Gripping a row of β-strands with a helix poses a chemical problem: exposed hydrophobic side chains need covering, while the polar groups among them need water or a hydrogen-bond partner. The ChrR-like cupin domain-containing protein from Ilumatobacter presented such a surface, bordered by loops, to a helical minibinder of 74 residues.

Target sequence: MGYRSDMTDPETNTAAPTGWTFTDSGAVDWQPIAEKASMKVLGIADGKMIATFKFDAGYVGGVHHHEEPEFSYILEGSMTSQGVHMDAGHAYAAQTGTTHDDFRSETGCTLVSVFKIPG

Starting binder: SPALHRLFMNMREAVYVLQQARANGDQELIRMYKDISARWLAIKADPNPDPKDMEKLMKKLEELFALFRKRMAQ

The predicted pose of the binder on its target:
Amino acid sequence: MGYRSDMTDPETNTAAPTGWTFTDSGAVDWQPIAEKASMKVLGIADGKMIATFKFDAGYVGGVHHHEEPEFSYILEGSMTSQGVHMDAGHAYAAQTGTTHDDFRSETGCTLVSVFKIPG
Amino acid sequence: SPALHRLFMNMREAVYVLQQARANGDQELIRMYKDISARWLAIKADPNPDPKDMEKLMKKLEELFALFRKRMAQ
């Protein structure tokens, strides 16, 4: 348990060490990025982004080819990817060269994802 | 579509630029993002998007990132 600094309070978080970013997801607004899909960026380090995504009920993702690895962890709700149903606490890792062609959330979900951003 | 996917990847990074611009009160970056986002959503909704519109959007994203880097170098 112990003491935790409040990342939304500037008085407790003003001295972040060089190269570190600390982010409270609750202090970041959702930004729509597609129909029924919103995201928040939580941080970037060495060309990789950590972000949360929220998909509304009935979301169906487009097909895409993974040009980099993608890692995701389900925070709330459920989704299906590649025919595999996942609930909160479940995760996936997708290698470079795979195709993401069955991504949907019938009930809605929130997940955190880590992926490489363009250089 | 590889071009559409590349735009999507850049749009994720553009969301970060928006978040920083809002925190800093940078109205020019915010306006640039709004134009970019409107163009992106129109392209995403089009079953047959014009490659020239996608190329224009990529150039606007490059301009956004270039300006952002200049602001962050200060």
């Amino acid at each position: 348990m112990g003491y935790r600094s409040d990342m939304t309070d500037p008085e407790t978080n003003t001295a972040a060490p060089t190269g570190w970013t600390f982010t409270d997801s609750g202090a970041v607004d959702w930004q729509p990025i597609a129909e029924k899909a919103s995201m928040k960026v939580l941080g970037i380090a060495d060309g990789k982004m950590i972000a949360t995504f929220k998909f509304d009920a009935g979301y169906v993702g487009g097909v895409h080819h993974h040009e980099e690895p993608e890692f995701s962890y389900i925070l709330e709700g459920s989704m299906t990817s590649q025919g595999v149903h996942m609930d909160a606490g479940h995760a996936y890792a997708a290698q470079t060269g795979t195709t993401h062609d069955d991504f949907r959330s019938e009930t809605g979900c929130t997940l955190v994802s880590v992926f490489k951003i363009p250089g | 579509s590889p071009a559409l996917h590349r735009l999507f990847m850049n749009m994720r990074e553009a969301v970060y630029v928006l978040q920083q611009a809002r925190a800093n009160g940078d109205q020019e970056l915010i306006r640039m993002y709004k134009d970019i986002s409107a163009r992106w959503l129109a392209i995403k909704a089009d079953p047959n998007p014009d490659p020239k519109d996608m190329e224009k959007l990529m150039k606007k994203l490059e301009e956004l990132f270039a300006l952002f880097r200049k602001r962050m170098a200060q």

All structures and binding effects here were predicted by a model, and experiments might show something different.

At the start, the binder's first helix lay across target residues including I33, M39, V41 and F115, while its second helix met the strand running through Q31 and I33. Each trial mutated the incumbent, the best design so far, and only mutations that improved on it were carried forward.

## Trial 1: Y33L and W40Y

Together, Y33L and W40Y were predicted to weaken binding greatly. On helix 2, Y33 had hydrogen-bonded to target Q31, and W40 to the backbone of target I33. Leucine made no lasting contact, and the new tyrosine only grazed I33. Losing those bonds probably mattered, although others appeared elsewhere.

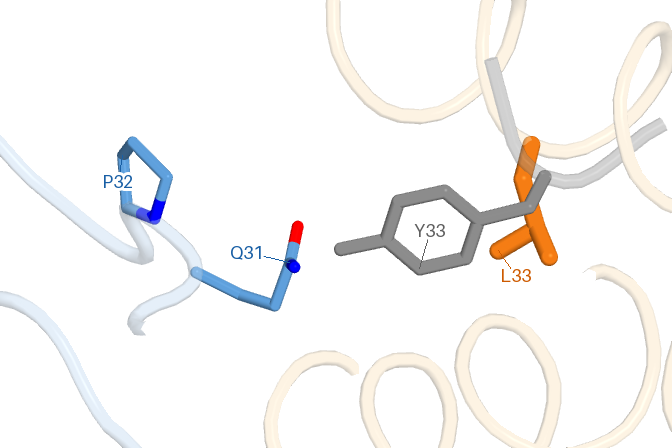
Y33L near target Q31 and P32, with the old side chain gray, the new one orange and target residues blue. Only one of the repeated predictions is pictured each time, with dashes for its possible hydrogen bonds; the discussion ignores those that don't recur across predictions.

## Trial 2: V15F and L18R

V15F with L18R brought a large predicted loss. On helix 1, V15 had nestled among target Q31, M39 and V41, with L18 also against Q31. The variant could not be placed confidently, so crowding by phenylalanine and an awkward new charge were only possible explanations.

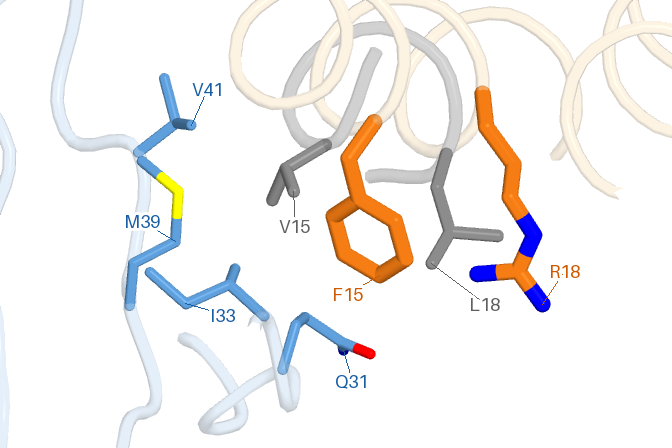
V15F and L18R with target Q31, I33, M39 and V41.

## Trial 3: Q19D and Y33S

Predicted binding fell sharply with Q19D and Y33S. Binder Q19 had touched target V28 and V41 and hydrogen-bonded to the V41 backbone, while binder Y33 had bonded to target Q31. No reliable pose emerged, but both replacements were shorter, and aspartate lacks glutamine's hydrogen-bond donor.

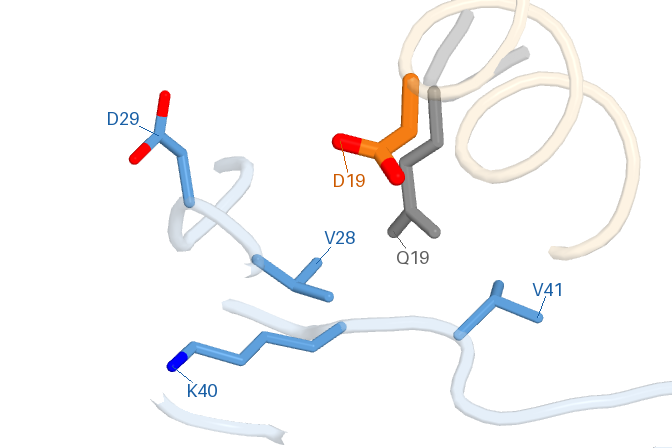
Q19D, laid onto the earlier design's pose, with target V28, D29, K40 and V41.

## Trial 4: N10Y

N10Y was predicted to strengthen binding and became part of the incumbent. This helix 1 position met target P118 before and after, but an aromatic ring plausibly covered the proline better than a small amide had. Binder L29 also gained contact with target Y3.

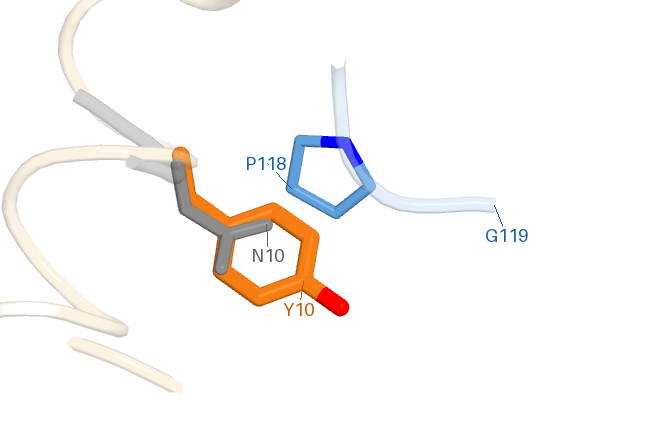
N10Y beside target P118 and G119.

## Trial 5: L41M

L41M left predicted binding about the same and was not kept. On helix 2, leucine had touched target A34, and methionine reached P32 and I33 as well. A backbone hydrogen bond between binder Q74 and target G2 disappeared, perhaps offsetting the wider contact.

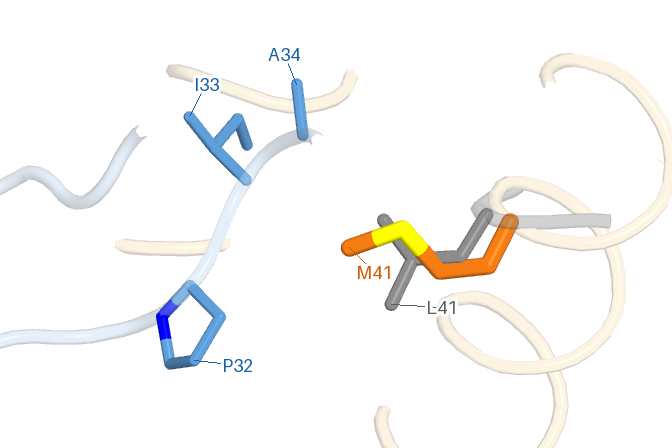
L41M beside target P32, I33 and A34.

## Trial 6: R12L and L18Y

R12L and L18Y gave a predicted gain, and both joined the incumbent. Arginine had lain against target M39 and F115, whereas leucine also reached I33, M49 and F53. This greasy patch probably suited a hydrocarbon better than a charge. Binder Y18 kept its predecessor's contact with target Q31, and neither mutation could take sole credit.

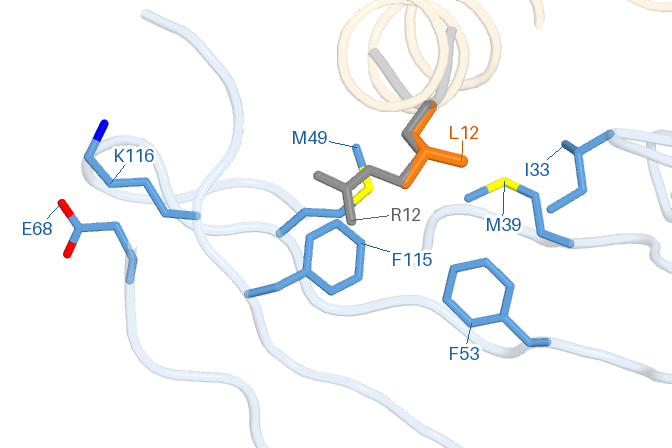
R12L among target I33, M39, M49, F53 and F115.

## Trial 7: Y18F and Q20E

Y18F with Q20E made no clear difference to predicted binding, so the incumbent stayed. Binder position 18 still met target Q31, and position 20 still met target Y3. Removing a hydroxyl and adding a charge seemed tolerable at these spots, at least in combination.

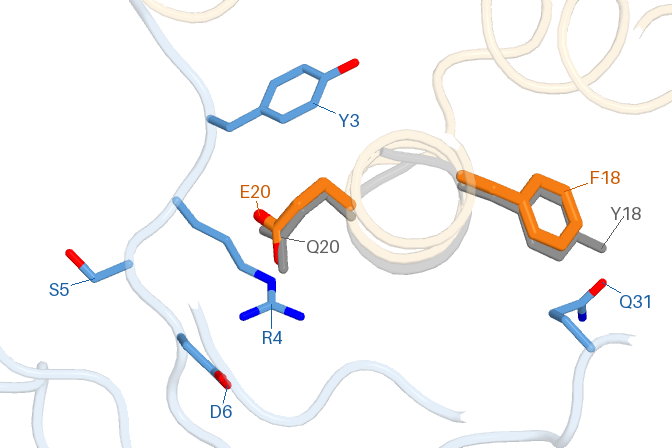
Q20E and Y18F with target Y3, R4, S5, D6 and Q31.

## Trial 8: F8S and L29E

The mutations F8S and L29E produced a large predicted loss. F8 on helix 1 had covered target I33, and L29 on helix 2 had leaned on target Y3. Neither polar replacement held a steady contact, suggesting that hydrophobic cover mattered at one or both sites.

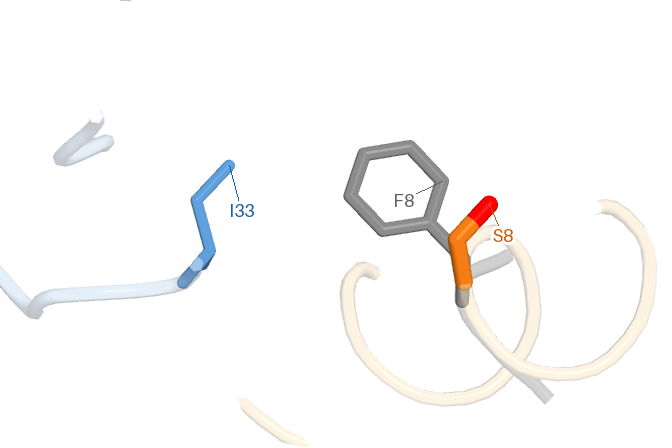
F8S beside target I33.

## Trial 9: Y16V and D26M

Combining Y16V and D26M was predicted to weaken binding severely. Valine still touched target V41 and I44, though it offered less surface than tyrosine. In the binder's loop, D26 had hydrogen-bonded to target Y3, which methionine failed to engage. Binder N24 and R71 also let go of Y3, so a looser hold on the target's N-terminal loop may have contributed.

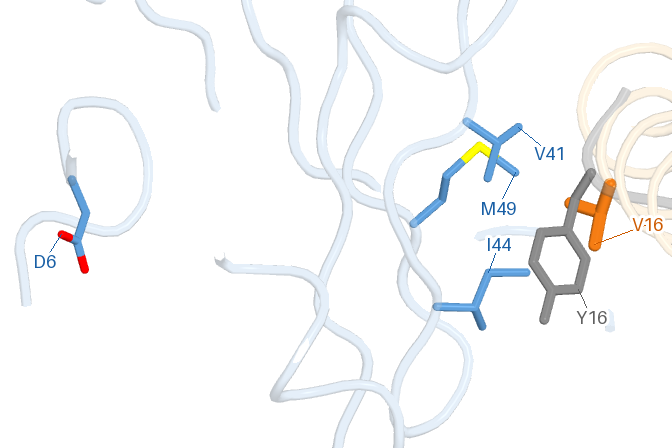
Y16V with target D6, V41, I44 and M49.

## Trial 10: M9W

M9W led to a predicted loss. On helix 1, tryptophan retained methionine's contacts with target F115 and P118 and added H64. However, binder F8 and L12 both left target I33. The bulky ring may have displaced its neighbors at a cost that the new contacts did not repay.

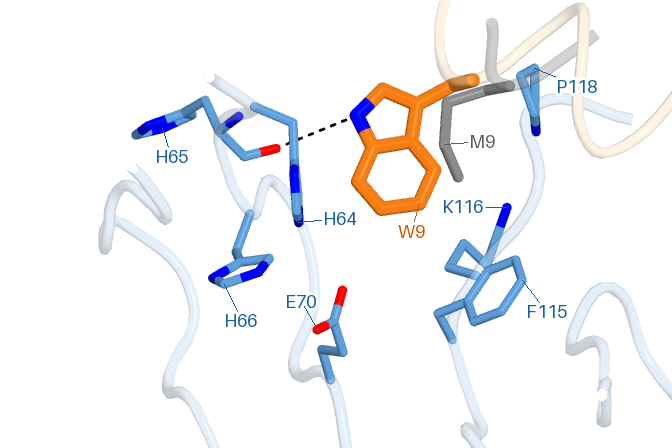
M9W with target H64, H65, F115 and P118.

## Trial 11: Q19A and N24R

A large predicted loss followed Q19A and N24R. Toward the end of helix 1, Q19 had hydrogen-bonded to the backbone of target V41, and N24 to that of target R4. Neither replacement stayed in touch with the target, and binder D26 lost target Y3. The amides probably supplied a geometry that a methyl group and a long cation could not.

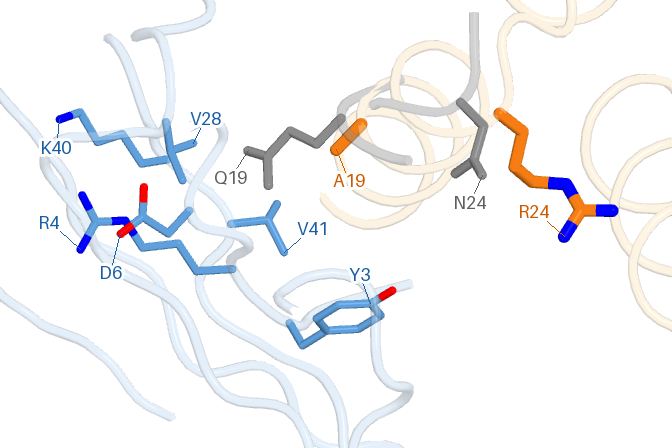
Q19A and N24R with target Y3, R4, V28 and V41.

## Trial 12: Y16I and Y18L

Y16I with Y18L was predicted to weaken binding. Isoleucine kept target V41 and I44 and added M49, while leucine kept target Q31, so local contacts did not explain the result. The loss of broad aromatic surfaces may have mattered, as may the release of target Y3 and R4 by binder N24.

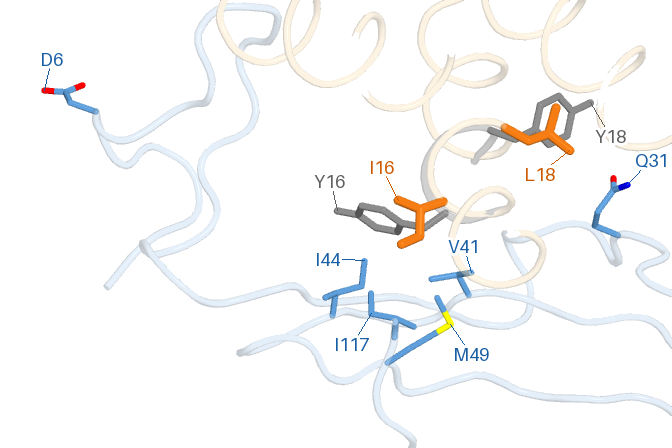
Y16I and Y18L with target Q31, V41, I44 and M49.

## Trial 13: A21T

A21T came out as a predicted loss. This helix 1 alanine had only brushed target Y3, and threonine made no stable contact. Nearby, binder N24 and D26 lost their hydrogen bonds to target R4 and Y3, suggesting that the larger, branched side chain disturbed the fit of that loop.

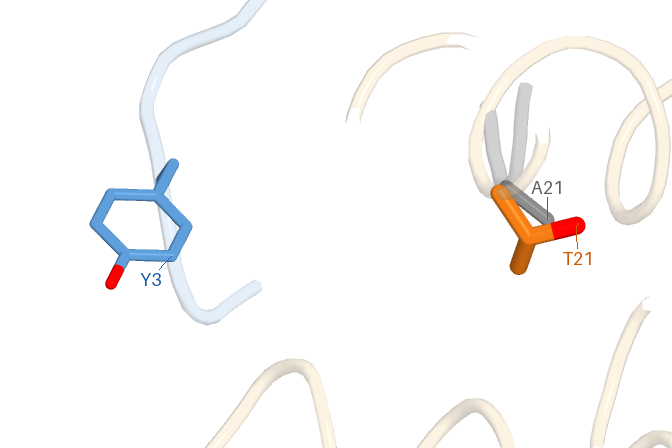
A21T near target Y3.

## Trial 14: E13A

With E13A, predicted binding was essentially unchanged, and the incumbent remained. Glutamate on helix 1 had rested against target I117, whereas alanine just skimmed I117 and M49. The acidic side chain apparently offered little net benefit.

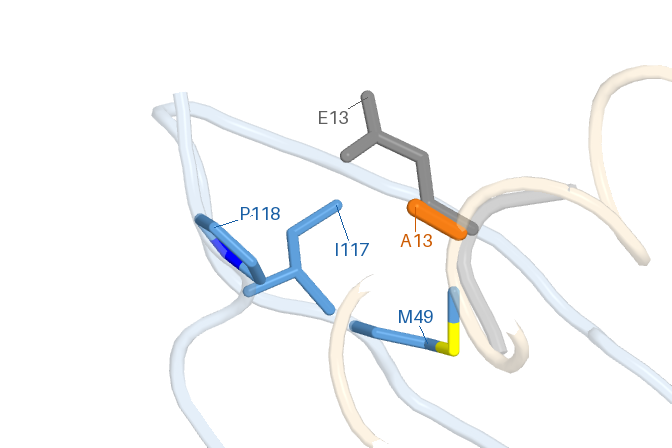
E13A with target M49, I117 and P118.

## Trial 15: M11F and E13L

M11F and E13L were predicted to strengthen binding, giving a new incumbent. Binder M11 had lacked a steady partner, but phenylalanine reached target I33. Leucine preserved the contact with target I117, now with matching nonpolar chemistry. Either could have helped, as could the restored hydrogen bond from binder Y33 to target Q31, even though binder L12 lost target I33 and F53.

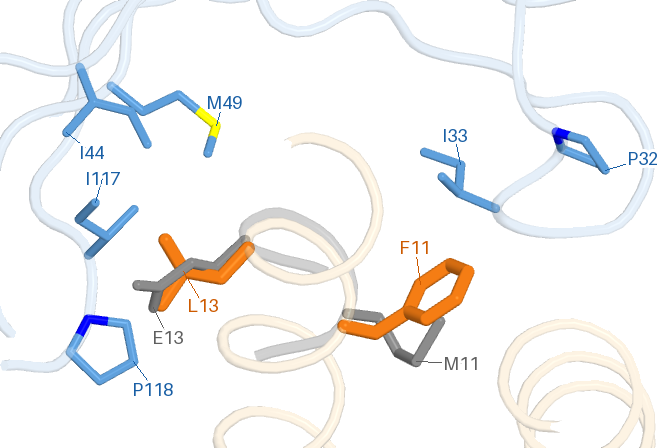
E13L and M11F with target P32, I33, M49 and I117.

## Trial 16: L12E

L12E caused a large predicted loss. Leucine had sat against target M39, M49 and F115, and the glutamate variant had no dependable pose. The likely reason was the cost of stripping water from a carboxylate among hydrophobic side chains.

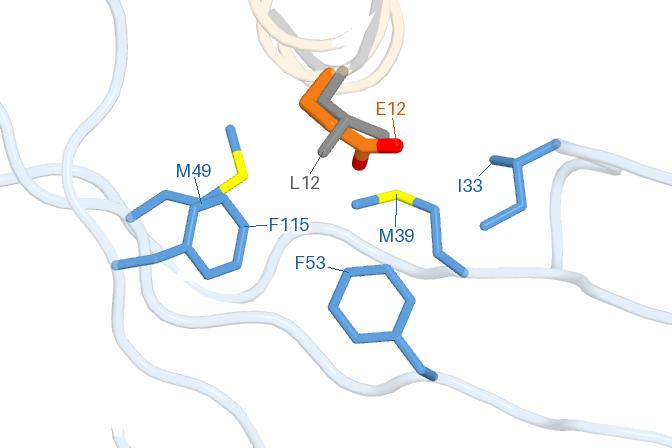
L12E, laid onto the earlier design's pose, with target I33, M39, M49, F53 and F115.

## Trial 17: Y18F

Y18F alone was about neutral for predicted binding and was not adopted. Either ring lay against target Q31, although binder Y33 lost its packing there in the variant. As in trial 7, the hydroxyl seemed dispensable.

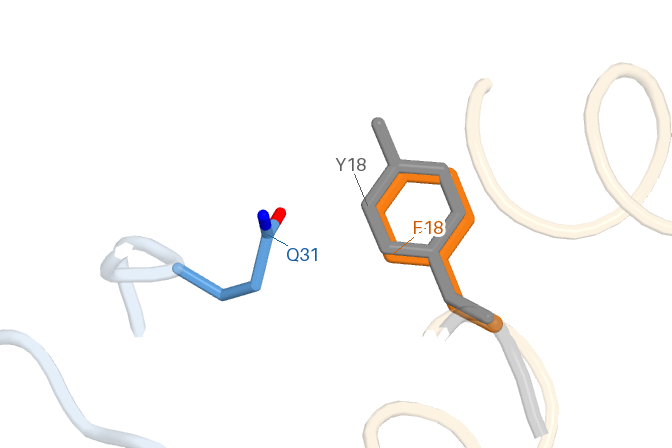
Y18F beside target Q31.

## What this target wants

The best design came from trial 15 and carried N10Y, M11F, R12L, E13L and L18Y. It showed a large predicted gain over the start, with a confidently modelled interface.

Final binder: SPALHRLFMYFLLAVYVYQQARANGDQELIRMYKDISARWLAIKADPNPDPKDMEKLMKKLEELFALFRKRMAQ

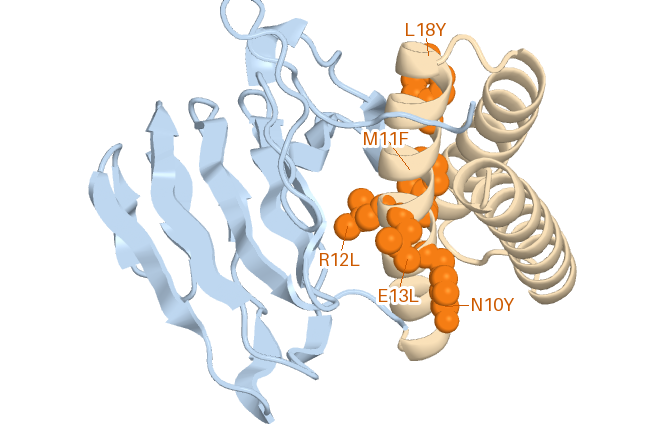
The final complex, with the target pale blue, the binder pale orange and side chains that differ from the start as orange spheres.

The predictions favored a largely hydrophobic helix 1 as the core of the interface. Binder L12 met the target's M39, M49 and F115 patch, binder F8 and F11 covered target I33, and binder Y10 and L13 met target P118 and I117, respectively. The best designs also kept a compact valine at 15 and aromatic rings at 16 and 18, though the evidence for those preferences came from paired mutations.

Around that core, the predictions favored keeping the binder's hydrogen-bonding side chains: Q19, N24 and W40 for the target backbone, D26 for target Y3, and Y33 for target Q31. These too were changed only in pairs, so their individual worth remained uncertain.

The clearest things to avoid in the binder were glutamate at 12, tryptophan at 9 and threonine at 21, each a predicted loss on its own. Overall, the predictions favored nonpolar side chains sized to fit the target's greasy patches while leaving the surrounding hydrogen bonds in place.